Side-chain changes in a minibinder against HspQ

The target is heat shock protein HspQ from Pseudomonadota.

Target sequence: MKKITINTAKFMIGQIVHHRRHDYRGVIVDVDSVFSGTNRWYSVMAKSKPPKNMPWYHILVDGEEHMTYVAERNLDHDMTSDPVDHPLLDLFFNERAKRLYYNSGSILN

Starting binder sequence: SFYRPPILIDNAGAIEAPKRAQTVEDLARLLKSVLSPEERREAIEYLKGRREEPRDILPVLVYIKGKFFVVDLTKEEVDELIRLLEEN

Here is the predicted structure of the unmutated complex.
């Protein structure tokens, strides 16, 4: 029987986070348990060489129109209560409580 | 909505149990032991949504009071998990 892989993740979907190195904030919209990009992407884009064998997060960047893909090591909790401003936000979430975005009316209200 | 909300387990007694699951059968047993019938139906709905994604390895997200788990499953393993959760 093939064993499945289960990893803990420090941050959850809808959580607002702060990037330690680049000092921006954003909201998490998806998570990979380990780096799931190409080796080429990593060599070009991941300048700090963060570990691949930890969770990597897809983030809507506050005040911008793009997303980033960020290793868990490079993220901290956001300590503000300010909302995130992103044109794609409403494709993912319809409500916010404090520092967490979510969708009301689902099993995960 | 593009959002796929993760499986939520509101049972503090289960907080470390996902680390002990080694197979899809183990995970199904865990979920059946901690989810209400309604929560189980909602988890099945979540898994079906994830299954529609065009990825070979699907991250199944499980939140247990204070911890967020990412379970990497193939499409076949998601199908098996759904079947097991649909059984009584």
């Amino acid at each position: 029987m093939k064993k499945i892989t289960i990893n803990t993740a420090k941050f959850m979907i809808g959580q607002i986070v702060h990037h330690r190195r680049h000092d921006y904030r954003g909201v998490i919209v998806d998570v990979d348990s380990v780096f799931s990009g190409t080796n080429r992407w990593y060599s070009v884009m991941a300048k700090s060489k963060p570990p691949k064998n930890m969770p990597w997060y897809h983030i809507l960047v506050d005040g911008e129109e793009h997303m980033t893909y960020v290793a868990e090591r490079n993220l901290d909790h956001d300590m503000t209560s300010d909302p995130v401003d992103h044109p794609l936000l409403d494709l993912f979430f319809n409500e916010r409580a404090k520092r967490l975005y979510y969708n009301s009316g689902s099993i995960l209200n | 909505s593009f959002y796929r909300p993760p499986i939520l387990i509101d049972n503090a007694g289960a907080i470390e149990a996902p680390k002990r699951a080694q197979t899809v059968e183990d995970l199904a047993r865990l979920l059946k032991s901690v989810l209400s019938p309604e929560e189980r139906r909602e988890a099945i709905e979540y898994l079906k949504g994830r299954r529609e994604e065009p990825r070979d390895i699907l991250p199944v997200l499980v939140y247990i009071k204070g911890k967020f788990f990412v379970v990497d499953l193939t499409k076949e393993e998601v199908d098996e998990l759904i079947r097991l959760l649909e059984e009584n």

All structures and binding effects described here are predicted by computation; none is measured in a laboratory.

1. Is Val24Tyr, in the binder's second helix, worth making? Prediction: not for binding, where no difference is expected. Valine only grazes target Ile4, and tyrosine does the same. A larger side chain usually needs a surface to lie against if it is to help, and this ring seems to find none. The starting sequence remains the working design.

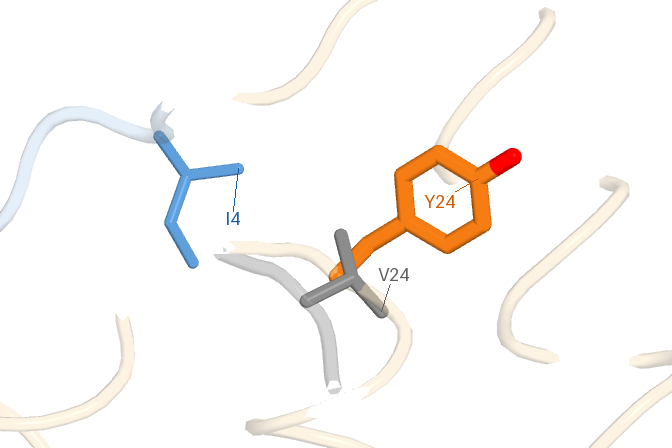
Val24Tyr near target Ile4, with the old side chain in gray, the new one in orange and the target's residues in blue. Throughout, dashed lines are the polar contacts of just the one model drawn; only those that persist from model to model count as bonds in the text.

2. Does Phe69Lys, in the second strand, make the binder bind better? Prediction: no, binding stays about the same. Like phenylalanine, lysine rests against target Ile6 and Thr8, and it adds a hydrogen bond to Thr8. Binder Lys67 also reaches Thr8, while binder Phe2 and Phe68 lose contact with target Phe92 and Val31, respectively. Lysine's hydrocarbon stem may stand in for the ring. Phe69 stays.

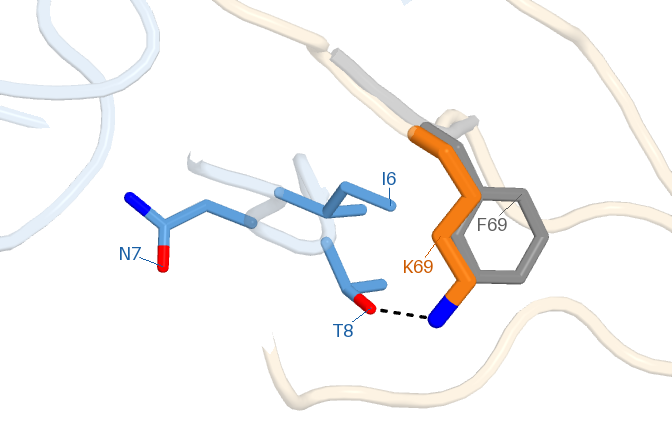
Phe69Lys beside target Ile6, Asn7 and Thr8.

3. Would Phe2Ile, in the binder's opening loop, compromise its hold on the target? Prediction: unlikely; the hold probably stays the same. Phenylalanine lies against target Leu91 and Phe92 and shares a backbone hydrogen bond with Leu91, whereas isoleucine merely brushes Leu91. Since so much contact goes without penalty, it probably contributes little. The change is set aside.

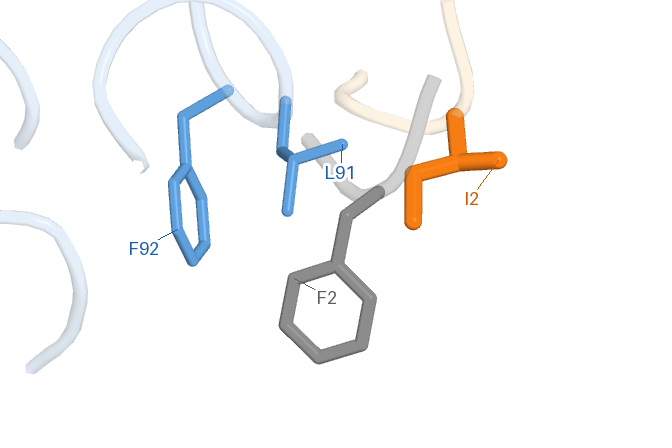
Phe2Ile with target Leu91 and Phe92.

4. Does Thr23Met, in the loop before the binder's second helix, improve recognition of the target? Prediction: no, recognition becomes far worse. Threonine sits against target Met1, but with methionine the binder cannot be placed reliably, so there are no new contacts to compare. The longer side chain may fit poorly beside the start of the target chain. Thr23 is kept.

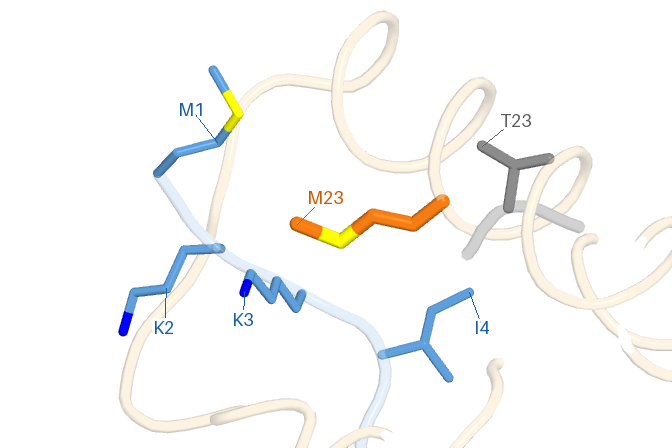
Thr23Met alongside target Met1, Lys2, Lys3 and Ile4.

5. Is there anything to gain from Glu25Gln in the binder's second helix? Prediction: not in binding, which should be much the same. Glutamate has no lasting contact with the target, while the similarly sized but neutral glutamine leans on target Met1. Chain ends are often mobile, which may be why this extra contact counts for little. The working design keeps Glu25.

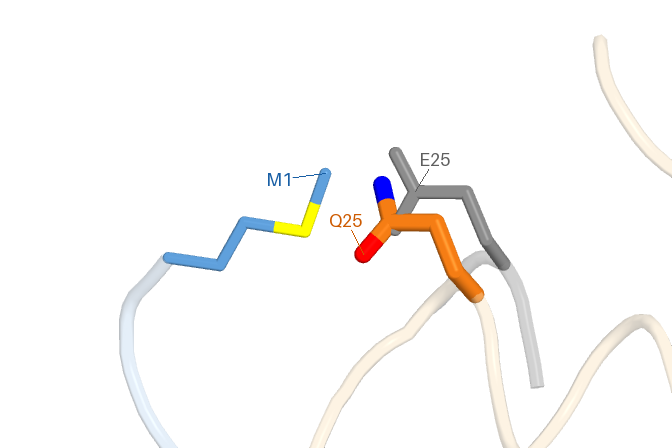
Glu25Gln near target Met1.

6. Does the binder bind better with Glu39Arg in its third helix? Prediction: yes, binding goes up. Glutamate makes no consistent target contact, whereas arginine reaches target Ile107; elsewhere, binder Phe68 loses touch with target Val31. Arginine's long stem suits a nonpolar neighbor, and the reversed charge may matter too, although no new salt bridge appears. Arg39 enters the working design.

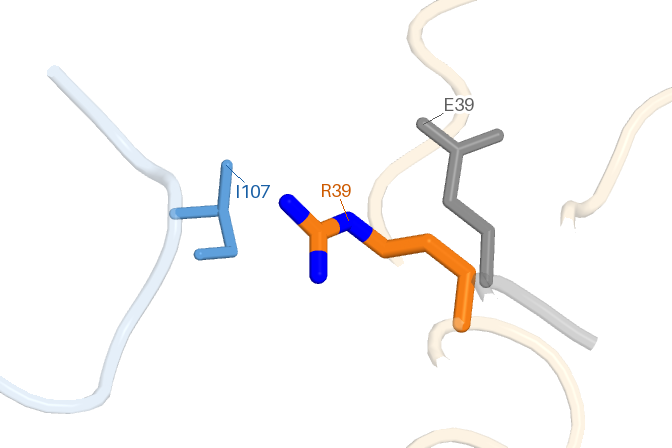
Glu39Arg beside target Ile107.

7. Would Pro59Trp, in the first strand, loosen the binder's hold? Prediction: yes, it likely would. Proline lightly touches target Val31 and Asp32, and tryptophan, for all its size, only skims Val31. Binder Val70 gains contact with target Val31, while binder Gln22 loses it with target Lys3. The bulky ring may disturb the fit without burying much surface in return. Pro59 stays.

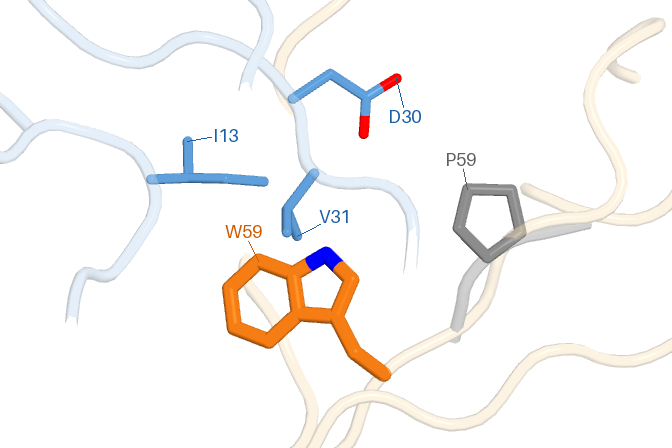
Pro59Trp near target Ile13, Asp30 and Val31, with the old binder laid onto the new pose.

8. With Arg39 now in the binder, does Phe2Ile confer better recognition? Prediction: no, recognition is essentially unaffected. Phenylalanine again covers target Leu91 and Phe92, and this time isoleucine keeps no regular target contact at all. Agreement with step 3 strengthens the inference that this loop's ring is dispensable. The working design is unchanged.

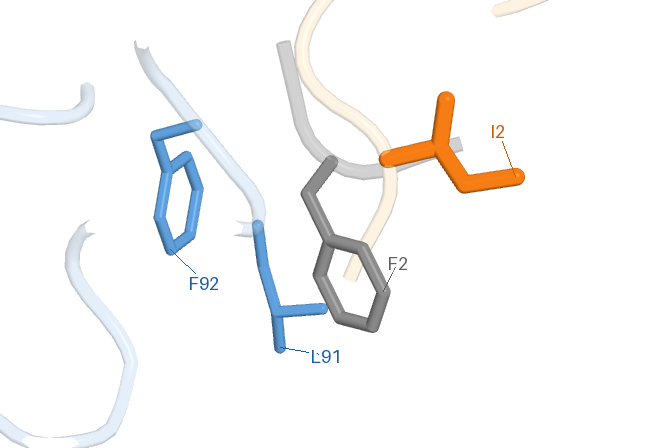
Phe2Ile next to target Leu91 and Phe92.

9. Is Arg55Asn, in the loop before the binder's first strand, worthwhile? Prediction: probably not; binding is expected to fall sharply. Arginine forms salt bridges with both Asp30 and Asp32 of the target, and the asparagine variant has no dependable bound arrangement. A short, neutral amide can replace neither arginine's reach nor its charge, which this acidic patch appears to need. Arg55 is retained.

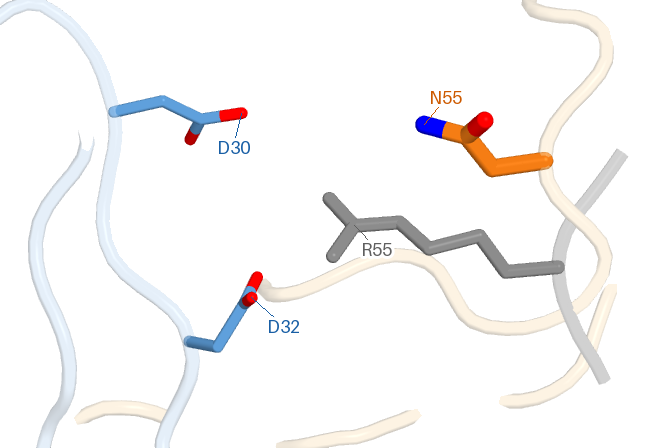
Arg55Asn with target Asp30 and Asp32.

10. Does Lys19Leu, in the binder's first helix, strengthen binding? Prediction: no, binding remains about level. Lysine has only glancing contact with target Thr8, while leucine settles against target Ile6. Pairing two nonpolar side chains is reasonable chemistry, but binder Phe69 and Val71 already contact Ile6, perhaps leaving little more to bury. Lys19 stays.

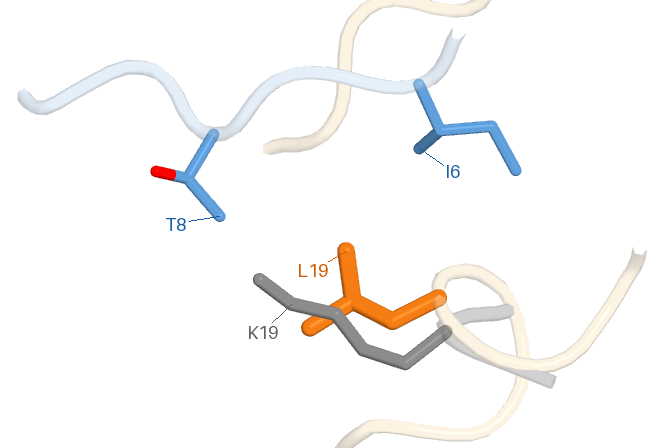
Lys19Leu near target Ile6 and Thr8.

11. Would Tyr3His, in the opening loop, weaken the binder's grip? Prediction: unlikely; the grip should be much as before. Tyrosine touches target Ile13, Phe92, Phe93 and Asn103, of which the smaller histidine keeps only Phe92. As at binder position 2, a well-connected side chain can apparently be replaced at little cost, and the contacts alone do not say why. Tyr3 is kept.

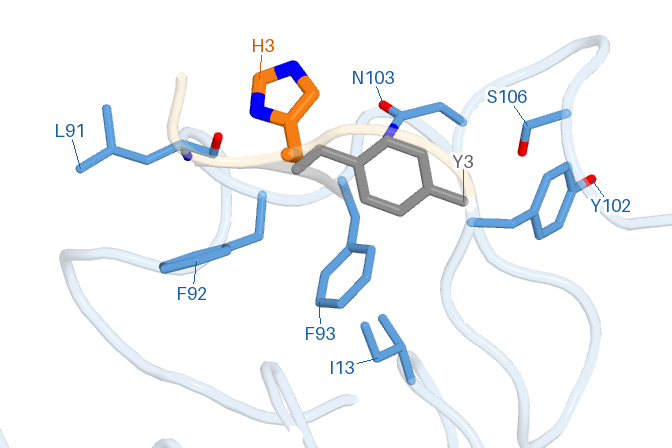
Tyr3His among target residues including Ile13, Phe92, Phe93 and Asn103.

12. Does Asp72Leu, in the binder's second strand, improve recognition? Prediction: no, recognition worsens greatly. Aspartate pairs its backbone with that of target Thr5 and also hydrogen bonds to target Ser33. With leucine, the modelled complex is too uncertain to read. A bulky, branched nonpolar group may be hard to accommodate among these polar neighbors. The change is not carried forward.

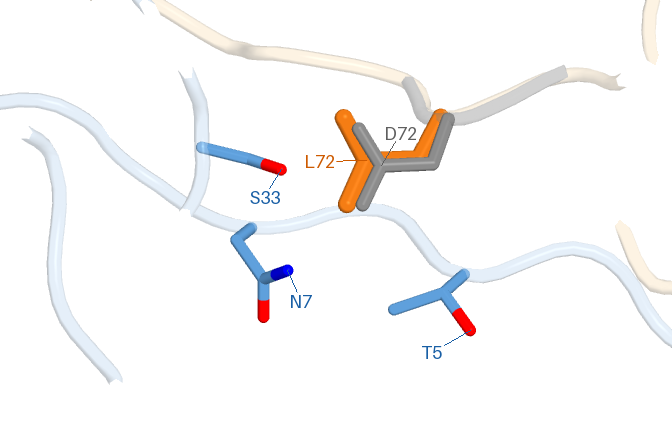
Asp72Leu near target Thr5, Asn7 and Ser33, with the variant laid onto the earlier design's pose.

13. Is Asp72Arg, at the same binder position, worth making? Prediction: not for binding; no real shift is expected. Arginine keeps the backbone bond to target Thr5, lies along that residue, and hydrogen bonds to target Ser36 instead of Ser33. Binder Val70 gains contact with target Val31 and Asp32 and a backbone hydrogen bond to Ser33, while binder Tyr3 loses target Phe92. Negative charge seems unnecessary here, and a flexible chain with a polar tip may fit where leucine cannot. The working design stays as it is.

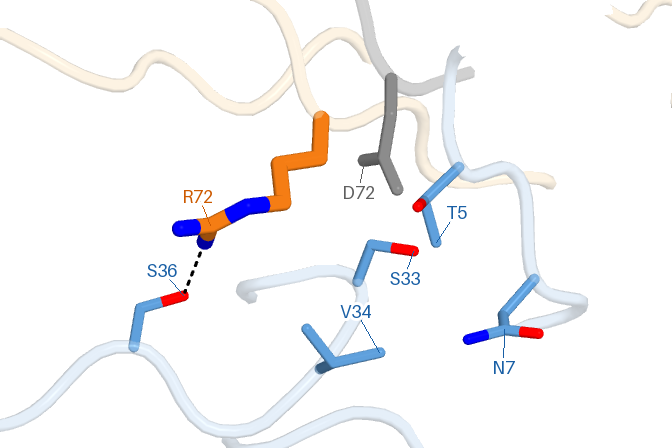
Asp72Arg with target Thr5, Asn7, Ser33, Val34 and Ser36.

14. Does Arg39Trp, in the third helix, make the binder bind better? Prediction: no, it binds worse. Both side chains rest on target Ile107, so that contact alone cannot explain the difference. Taken with step 6, the result suggests that arginine's positive charge or flexible reach matters more than nonpolar bulk. Arg39 remains.

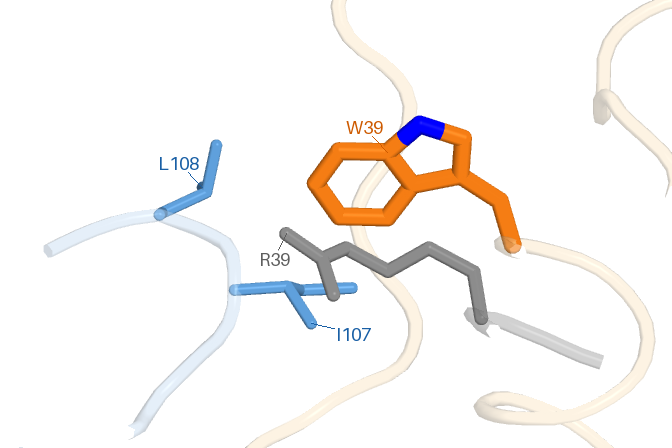
Arg39Trp beside target Ile107 and Leu108.

15. Would Leu27Trp, in the second helix, compromise the binder's hold? Prediction: unlikely; the hold is probably about the same. Leucine meets target Ile4, whereas tryptophan meets target Ile6. One nonpolar contact is traded for another along the same stretch of target, apparently at even value. The working design keeps Leu27.

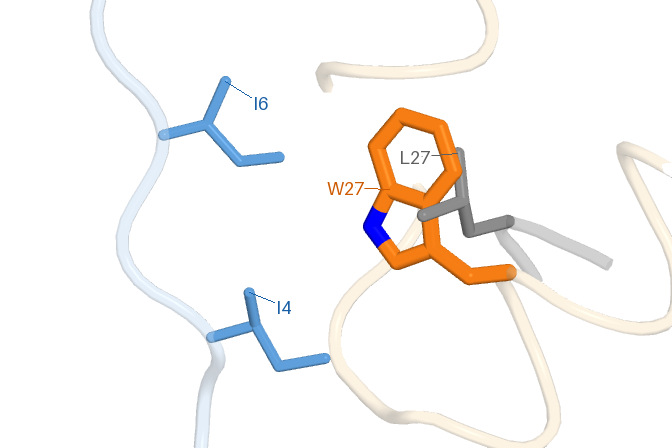
Leu27Trp near target Ile4 and Ile6.

16. Does Asp72Ala, in the binder's second strand, confer better recognition? Prediction: yes, recognition improves greatly. Alanine keeps the backbone bond to target Thr5 and gives up aspartate's bond to target Ser33. Binder Val70 now touches target Asp32 and makes a backbone hydrogen bond to Ser33, while binder Tyr3 and Phe69 lose target Phe92 and Thr8, respectively. Arginine brings similar Val70 contacts with no predicted gain, so they cannot be the whole explanation. A small, neutral side chain may let the chains settle together without leucine's bulk or the cost of partly burying a charge. Ala72 joins Arg39 in the working design.

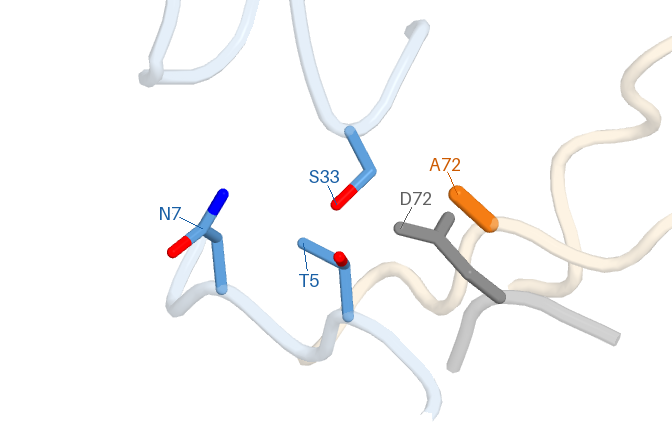
Asp72Ala beside target Thr5, Asn7 and Ser33.

17. Is Leu61Phe, in the binder's first strand, a worthwhile change? Prediction: probably not; a large drop in binding is expected. Leucine contacts target Ile13, phenylalanine contacts both Ile13 and Val31, and binder Phe69 regains target Thr8. These added contacts do not explain the drop. One possibility is that the rigid six-membered ring crowds the site. The change is dropped.

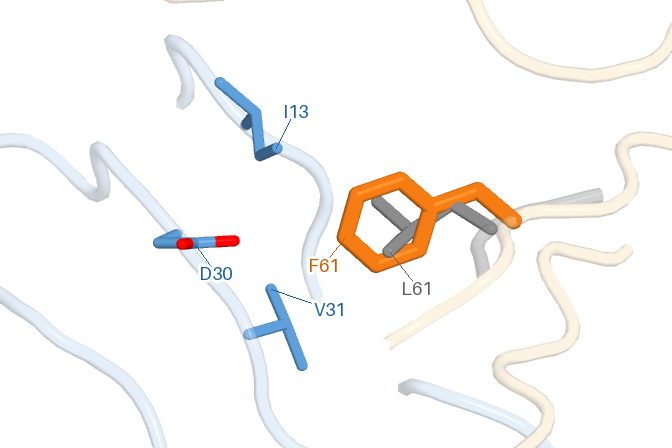
Leu61Phe with target Ile13, Asp30 and Val31.

18. Does Leu61His, at the same position, make the binder bind better? Prediction: yes, binding rises. Histidine keeps leucine's contact with target Ile13, adds target Val31, and hydrogen bonds to the Val31 backbone. Phenylalanine reaches the same residues but cannot form that bond, so histidine's smaller ring and polar nitrogen are the likely advantage. Even among nonpolar side chains, a backbone can offer a polar partner. His61 is carried forward.

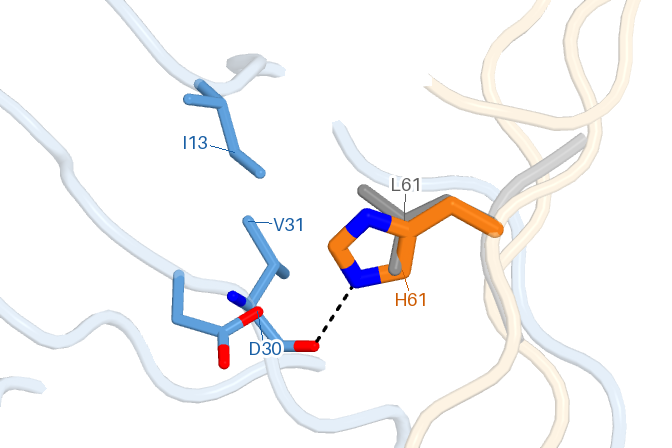
Leu61His with target Ile13, Asp30 and Val31.

19. Would Thr23Val, in the loop before the second helix, weaken the binder's hold? Prediction: yes, probably severely. Valine contacts target Ile4 in place of Met1, and the binder shifts. Binder Thr74 picks up target Lys2, but binder Gln22 loses its backbone bond to target Ile4, and binder Tyr3 parts from target Phe93 and Asn103. Valine is close to threonine in shape and, like methionine, lacks its hydroxyl, so that group may help hold the loop in position. Thr23 stays.

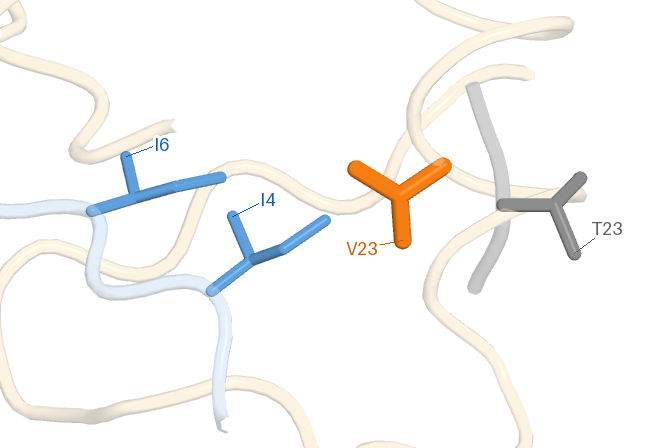
Thr23Val near target Ile4 and Ile6, with the old binder laid onto the new pose.

The best design in the series is that of step 18, Glu39Arg/Leu61His/Asp72Ala. It is predicted to bind far better than the starting design, and its interface is modelled with confidence.

Final binder sequence: SFYRPPILIDNAGAIEAPKRAQTVEDLARLLKSVLSPERRREAIEYLKGRREEPRDILPVHVYIKGKFFVVALTKEEVDELIRLLEEN

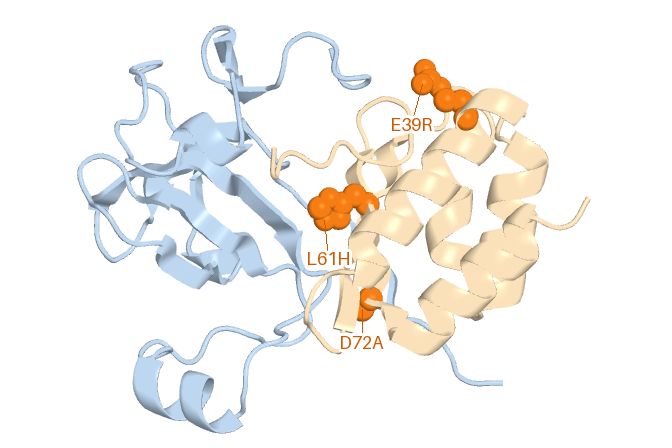
The whole final complex, with the target in pale blue, the binder in pale orange and the side chains that differ from the start as orange spheres.

What, then, does HspQ want from a binder? The predictions favor backbone pairing near the start of the target chain, with binder Gln22, Phe68, Val70 and Ala72 bonded to target Ile4, Ala9, Asn7 and Thr5, respectively. Around this pairing, nonpolar and aromatic binder side chains cover target Ile4, Ile6, Met12 and Val31.

On the binder, they favor a small, neutral alanine at 72 and, at 61, a histidine that both packs and bonds to the target backbone. They also favor arginine at 55 facing target Asp30 and Asp32, arginine at 39 beside target Ile107, and threonine at 23. The replacements tried at binder positions 2, 3, 19, 24, 25, 27 and 69 make little predicted difference.

The choices to avoid are methionine or valine at 23, asparagine at 55, phenylalanine at 61 and leucine at 72, all with large predicted costs, and, less severely, tryptophan at 39 or 59. Against this target, the predictions favor matching size and polarity to each site over adding nonpolar bulk.